Researcher: This site on Staphylococcus aureus tryptophan synthase mixes hydrophobic side chains with backbone groups that need hydrogen-bond partners, and charged residues lie nearby. How does a 76-residue minibinder cover the first while satisfying the rest?

The target is: MTKLFIPYIMGNKDLIENATLLSENGADIIEIGVPFSDPVADGPVIMEAGQQAIKQGITIDYIFEQLEKHGNQIKCQYVLMTYYNIICHYGEQAFFEKCRDTGVYGLIIPDLPFELSQRLKQQFSHYGVKIISLVAMTTDDNV

The starting binder is: GEVLESVMLSSAVVDEDGELRISRRALTVEEFEELVADSEPLVEAREGDRRLIVYDASRLGANMFLFALYRYREDN

A model of the two together, with the target as the first chain:
Amino acid sequence: MTKLFIPYIMGNKDLIENATLLSENGADIIEIGVPFSDPVADGPVIMEAGQQAIKQGITIDYIFEQLEKHGNQIKCQYVLMTYYNIICHYGEQAFFEKCRDTGVYGLIIPDLPFELSQRLKQQFSHYGVKIISLVAMTTDDNV
Amino acid sequence: GEVLESVMLSSAVVDEDGELRISRRALTVEEFEELVADSEPLVEAREGDRRLIVYDASRLGANMFLFALYRYREDN
Repeated sequence: MTKLFIPYIMGNKDLIENATLLSENGADIIEIGVPFSDPVADGPVIMEAGQQAIKQGITIDYIFEQLEKHGNQIKCQYVLMTYYNIICHYGEQAFFEKCRDTGVYGLIIPDLPFELSQRLKQQFSHYGVKIISLVAMTTDDNV
Repeated sequence: GEVLESVMLSSAVVDEDGELRISRRALTVEEFEELVADSEPLVEAREGDRRLIVYDASRLGANMFLFALYRYREDN
């Protein structure tokens, strides 16, 4: 099996510049974190980046706007990592529609139960946005 | 000085069903520095106030990539 390089960056004011740099330097897919107020399990460097993005007022709307305007600079596919309640507050159909329209290849939703994952896949498959499994811990507990 | 904005071990594979499976582990600064001691990077790139370093962690016993993304910021 081929190993893929899938770096993670925080959705912040540097999103497009960081994603572009990574896409030019070997990234196969870029994972973009949506800032969230509940600090879980991403290690101190990434948690600090998320807290700074929240302080700067970065929202999912900003991330979608940046990808809509500038996502064509990114030379690989990108995915969003988000918690389910952000999707709910945005509106599930509107969220999937915006993912399609901004070129988001897929979603990682760490708190999504299997049954809800299956419902989302069935209900929104026509948008072409994948729901992707995260198969390892997102924390540094095992290092 | 330079501020570390992202550091991680990561990889992904496509499983037997064609589904993408992502593995990742976040690191502290200290863990990153220890892992890369005496290692040579696969990629070292700079653009403006950004610096990217990537290592193939296979030689360190992990079937993953290790990367760090830095941004220069004024300290005051």

Modeller: All structures and binding effects here come from computation, not measurement. Each candidate modifies the running best and replaces it only if superior.

Researcher: What about binder Ile22 to Val in strand 2, with Glu47 to Asn in strand 3?

Modeller: Predicted binding is improved, and both carry forward. Val22 gives up target Ile6 and Ile132 but keeps Ile108, Leu134 and the backbone hydrogen bonds with Ser133 and Val135. Asn47 removes a negative charge near target Glu24, plausibly easing repulsion, though either substitution could be responsible.

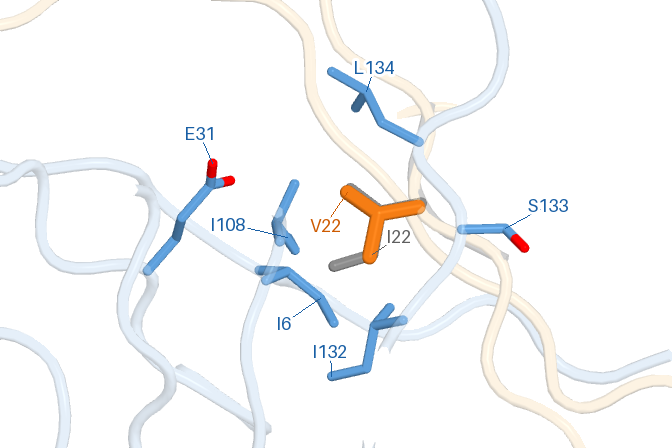
Ile22 to Val (old side chain gray, new orange), with target Ile6, Glu31, Ile108, Ile132, Ser133 and Leu134 in blue. Here and below, any dashes link polar atoms that lie close in one sampled model; the description keeps to bonds found in a majority of the models.

Researcher: Glu5 to Pro in strand 1, with Leu35 to Asn in the helix?

Modeller: The predicted effect is negative. Glu5's hydrogen bond to target Asn18 and Leu35's contact with target Val143 disappear. Binder Ser6 also loses its bond to the target Tyr8 backbone, so proline may disturb the strand.

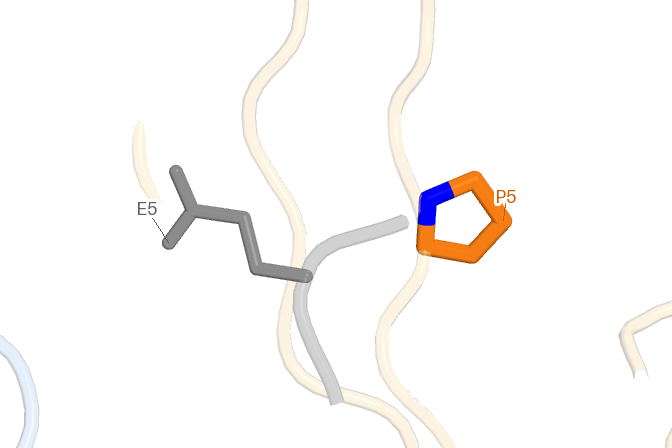
Glu5 to Pro, with the old binder overlaid on the new pose and no target residue near enough to draw.

Researcher: Ala12 to Leu, in strand 1?

Modeller: The modelled interface deteriorates sharply. Alanine lies against target Ile6 and pairs its backbone with target Leu4. With leucine, the binder cannot be placed reliably, so crowding is only a guess.

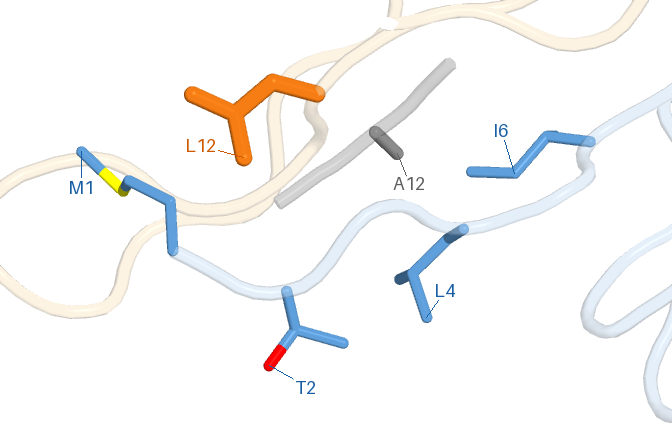
Ala12 to Leu, with target Met1, Thr2, Leu4 and Ile6.

Researcher: Ser10 to Gln, on the same strand?

Modeller: It is superior by the score and joins the running best. Serine hydrogen-bonds to the backbone of target Ile6; the longer glutamine reaches the backbones of both Leu4 and Ile6 and rests against Ile6. That may outweigh the loss of binder Ala12's backbone bond.

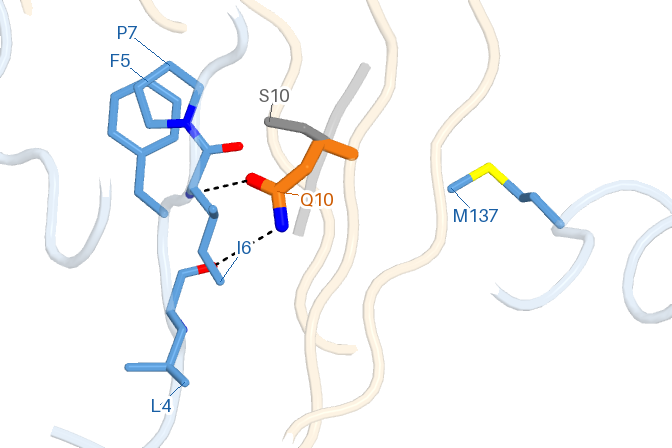
Ser10 to Gln, with target Leu4, Phe5, Ile6, Pro7 and Met137.

Researcher: Leu52 to Lys, in strand 4?

Modeller: Predicted binding is greatly reduced. Leucine sits against target Leu22 and Asn25, while lysine yields no dependable binding arrangement. A charge is probably costly on this partly hydrophobic patch.

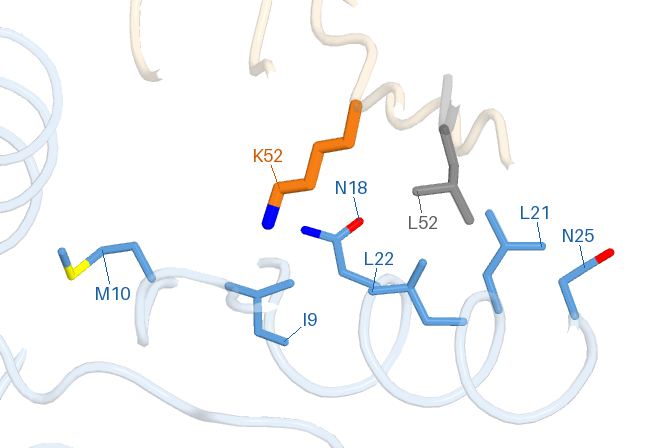
Leu52 to Lys, with target residues including Leu21, Leu22 and Asn25.

Researcher: Ala26 to Tyr in strand 2, with Ala57 to Gln in a loop?

Modeller: This candidate is far inferior by the score. Position 26 trades target Asp42 for Val45 and Ile46, while position 57 still only grazes target Lys3. Binder Leu4 and Val7 lose Val45, and Ser6 loses its hydrogen bond, suggesting the ring displaces strand 1.

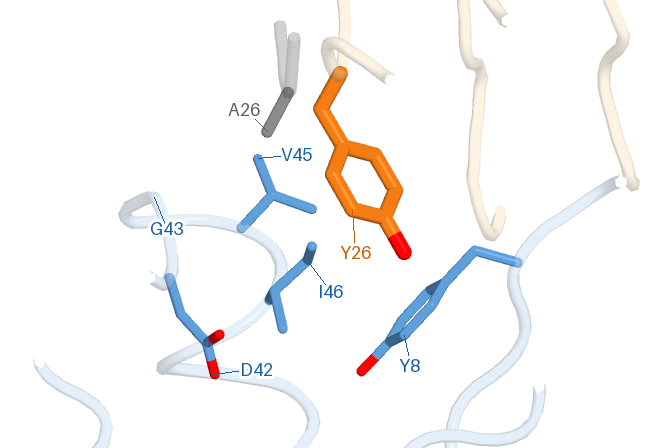
Ala26 to Tyr, with target Tyr8, Asp42, Gly43, Val45 and Ile46.

Researcher: Ser23 to Gln, in strand 2?

Modeller: Predicted binding is reduced. Both side chains touch target Val135 and Met137, and the contacts do not explain the decline.

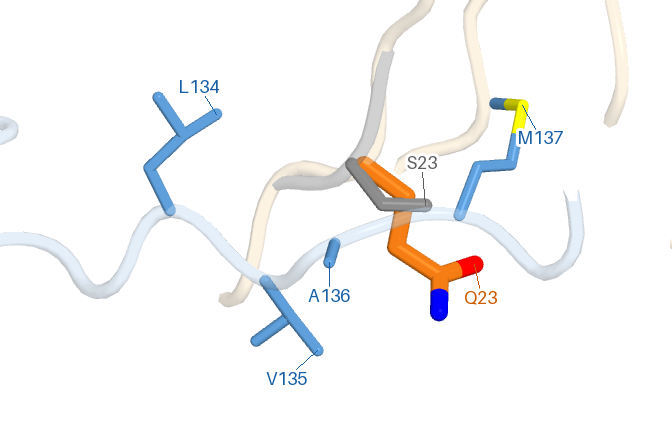
Ser23 to Gln, with target Leu134 through Met137.

Researcher: Ser6 to Pro in strand 1, with Phe65 to Tyr in strand 5?

Modeller: The predicted effect is strongly negative. Tyr65 keeps phenylalanine's contacts with target Lys3, Leu4 and Phe5. Pro6 meets target Val45, Ile46 and Ala49 but cannot donate serine's hydrogen bond to the Tyr8 backbone. That loss may matter, though neither substitution is isolated.

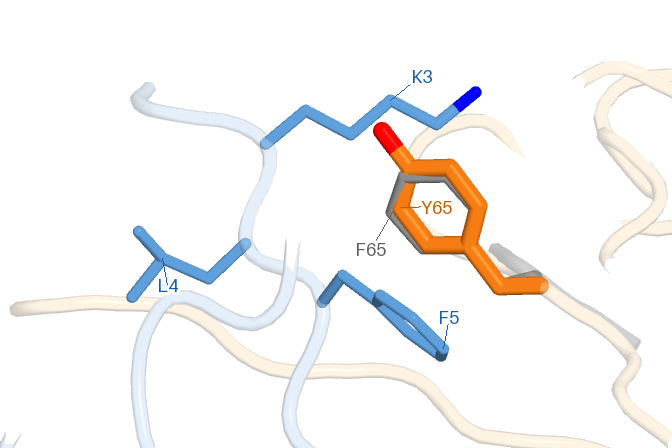
Phe65 to Tyr, with target Lys3, Leu4 and Phe5.

Researcher: Leu9 to His, Arg50 to Thr and Arg73 to Leu, in strands 1, 4 and 5?

Modeller: Together they greatly reduce predicted binding. Position 9 loses target Met137, and position 73 its marginal touch on target Gln52. Thr50 contacts target Leu21 but forfeits arginine's salt bridge with Asp14 and hydrogen bond to Asn18. Both hydrophobic and polar losses could contribute.

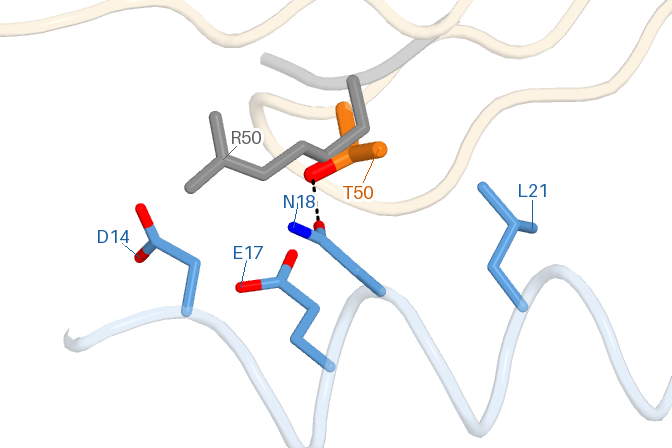
Arg50 to Thr, with target Asp14, Glu17, Asn18 and Leu21.

Researcher: Ala12 to Ile?

Modeller: The modelled interface deteriorates markedly. Isoleucine keeps target Ile6 and adds target Leu4, but the binder's Leu4 and Val7 lose target Val45. Given the leucine result, bulk here probably hinders the seating of strand 1.

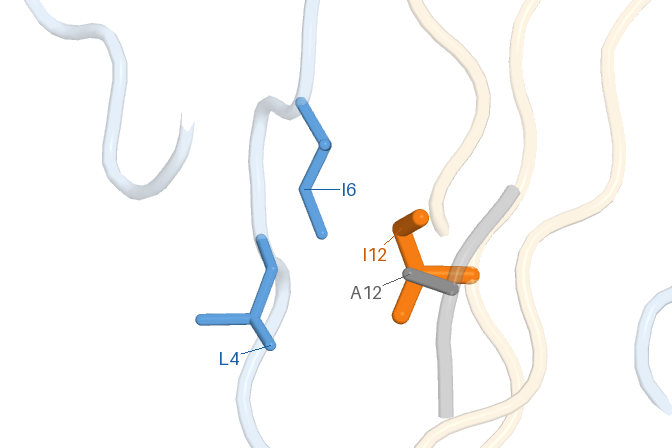
Ala12 to Ile, with target Leu4 and Ile6.

Researcher: Asn47 to Arg, in strand 3?

Modeller: By the score, it is much inferior. Arginine retains target Leu21 and forms a salt bridge with Glu24. However, binder Leu9 leaves target Met137, Gln10 loses its bond to target Leu4, and Val22 leaves target Ile108. The charge pair seems to come at the expense of fit elsewhere.

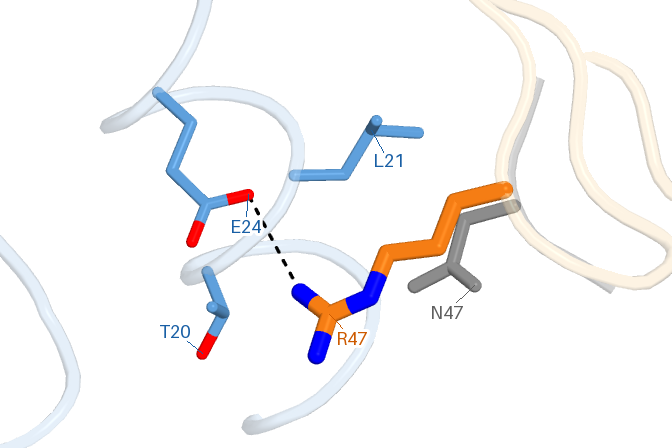
Asn47 to Arg, with target Thr20, Leu21 and Glu24.

Researcher: Gln10 to Phe?

Modeller: Predicted binding is sharply reduced. The ring lies against target Phe5 and Ile6 but cannot replace glutamine's hydrogen bonds to the Leu4 and Ile6 backbones. This stretch apparently needs a polar partner.

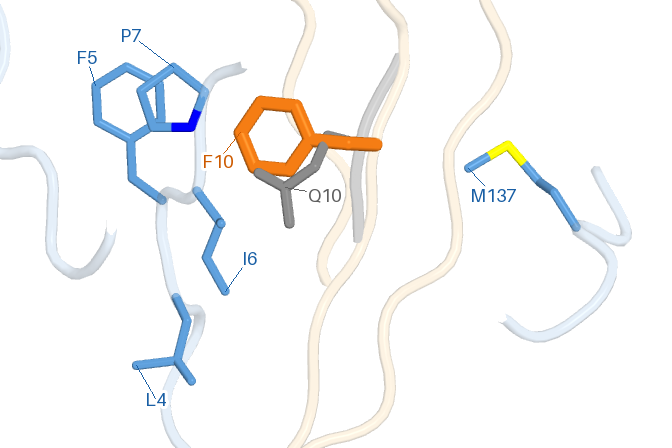
Gln10 to Phe, with target Leu4 through Pro7 and Met137.

Researcher: Val7 to Tyr, in strand 1?

Modeller: That has a large negative predicted effect. Either residue touches target Val45, but binder Gln10 loses its bond to target Leu4, while Val22 and Ser23 lose packing against target Ile108 and Val135, respectively. The larger ring may shift the binder.

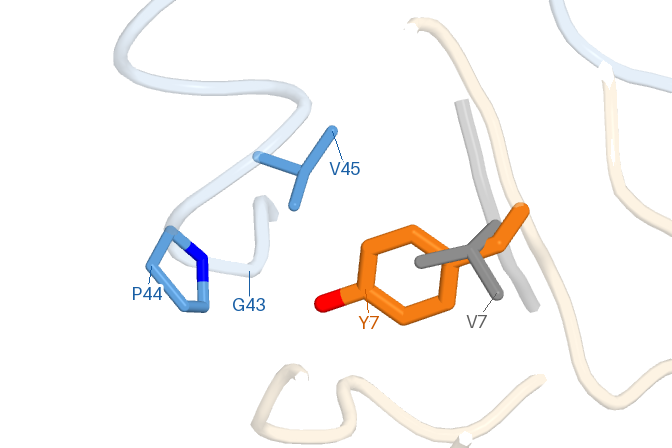
Val7 to Tyr, with target Gly43, Pro44 and Val45.

Researcher: Gln10 to Leu, Ala26 to Leu and Ala57 to Ile?

Modeller: The modelled interface deteriorates severely. Beforehand, Gln10 bonds to the target backbone, Ala26 touches target Asp42 and Ala57 skims target Lys3; afterwards, no trustworthy placement emerges. Losing the amide is a plausible cause, but the three effects cannot be separated.

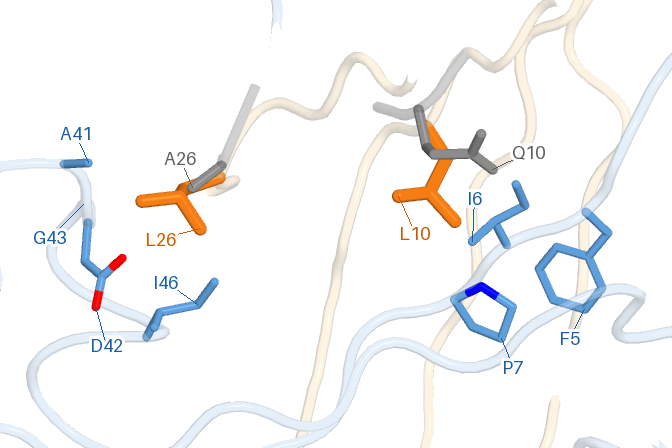
Gln10 to Leu and Ala26 to Leu, with target residues including Phe5, Ile6, Asp42 and Ile46.

Researcher: Val43 to Ile, in strand 3?

Modeller: Predicted binding is essentially unchanged, so valine stays. Both residues contact target Asn25. Binder Ala12 regains its backbone bond with target Leu4, without evident benefit.

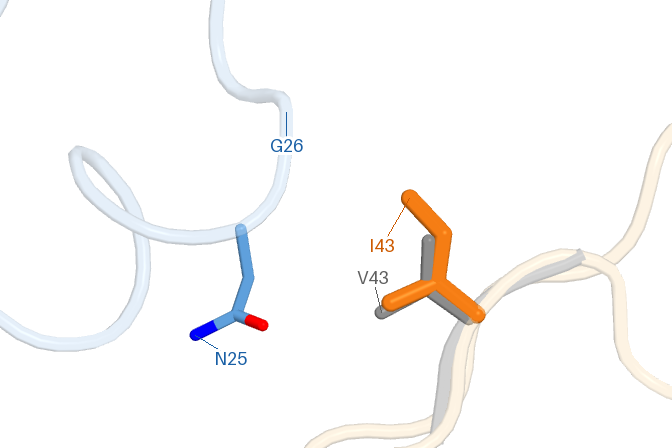
Val43 to Ile, with target Asn25 and Gly26.

Researcher: Leu4 to Val and Met8 to Phe in strand 1, with Val36 to Thr in the helix?

Modeller: The modelled interface improves, and all three are kept. Phe8 retains methionine's contact with target Tyr8 and adds Ile46. Binder positions 4 and 7 release target Val45, while binder Glu5 gains a hydrogen bond to target Asn12. Position 36 has no consistent contact either way. The ring plausibly fills the hydrophobic patch better, but its contribution is not isolated.

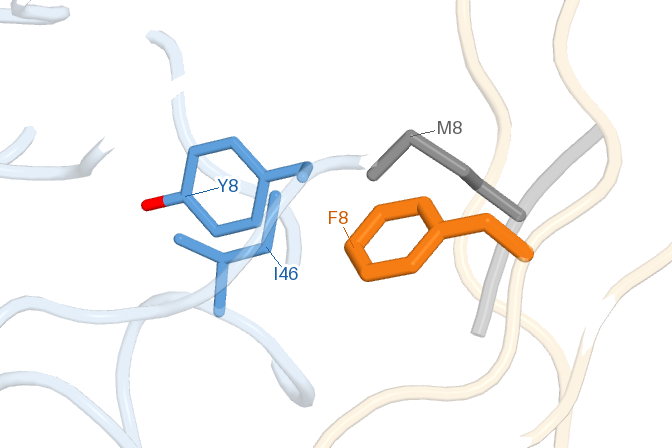
Met8 to Phe, with target Tyr8 and Ile46.

Researcher: Gln10 to Ile and Ala12 to Pro, with Ser58 to Gln in a loop?

Modeller: The combination is far inferior by the score. Ile10 touches target Ile6 and Pro7, and Pro12 adds target Leu4. However, Gln10's bonds to the target backbone and Ser58's bond to target Lys3 vanish. The new packing apparently fails to compensate, though no single substitution can be blamed.

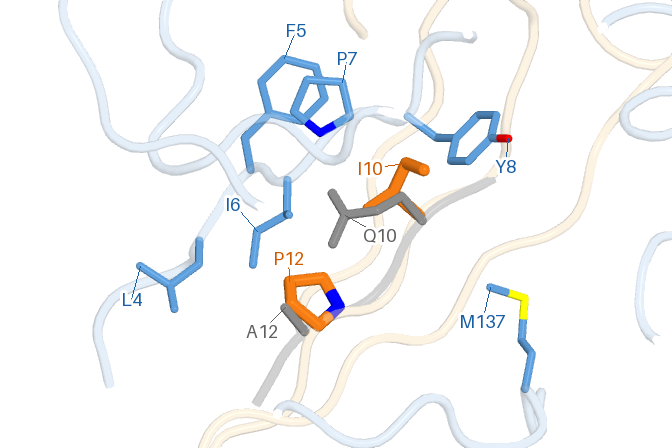
Gln10 to Ile and Ala12 to Pro, with target Leu4 through Tyr8 and Met137.

Researcher: Which design is best overall?

Modeller: The one combining Leu4 to Val, Met8 to Phe, Ser10 to Gln, Ile22 to Val, Val36 to Thr and Glu47 to Asn. It is far superior to the start by the score, and its interface is predicted with confidence.

Its sequence is: GEVVESVFLQSAVVDEDGELRVSRRALTVEEFEELTADSEPLVEARNGDRRLIVYDASRLGANMFLFALYRYREDN

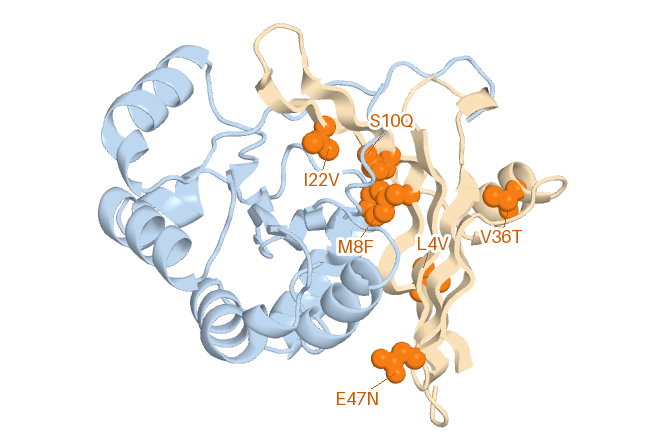
The final complex, with the target pale blue, the binder pale orange and side chains that differ from the start as orange spheres.

Researcher: What does this target want from a binder?

Modeller: The predictions favor hydrogen bonds to the target's backbone, surrounded by hydrophobic packing. Binder Gln10 serves target Leu4 and Ile6, Ser6 serves target Tyr8, and Val22's backbone pairs with target Ser133 and Val135. Nonpolar binder residues cover the patches: Phe8 at target Tyr8 and Ile46, Leu52 at Leu21 and Leu22, and Phe65 and Phe67 around Phe5. Binder Arg50 and Arg71 complement target Asp14, and binder Asp56 pairs with target Lys3.

The predictions also favor keeping binder positions 7, 12, 23 and probably 26 compact. They disfavor hydrophobic replacements at 10, lysine at 52, arginine at 47 and, on evidence from combined substitutions only, proline in strand 1. An added local contact is best avoided when it unseats the binder elsewhere.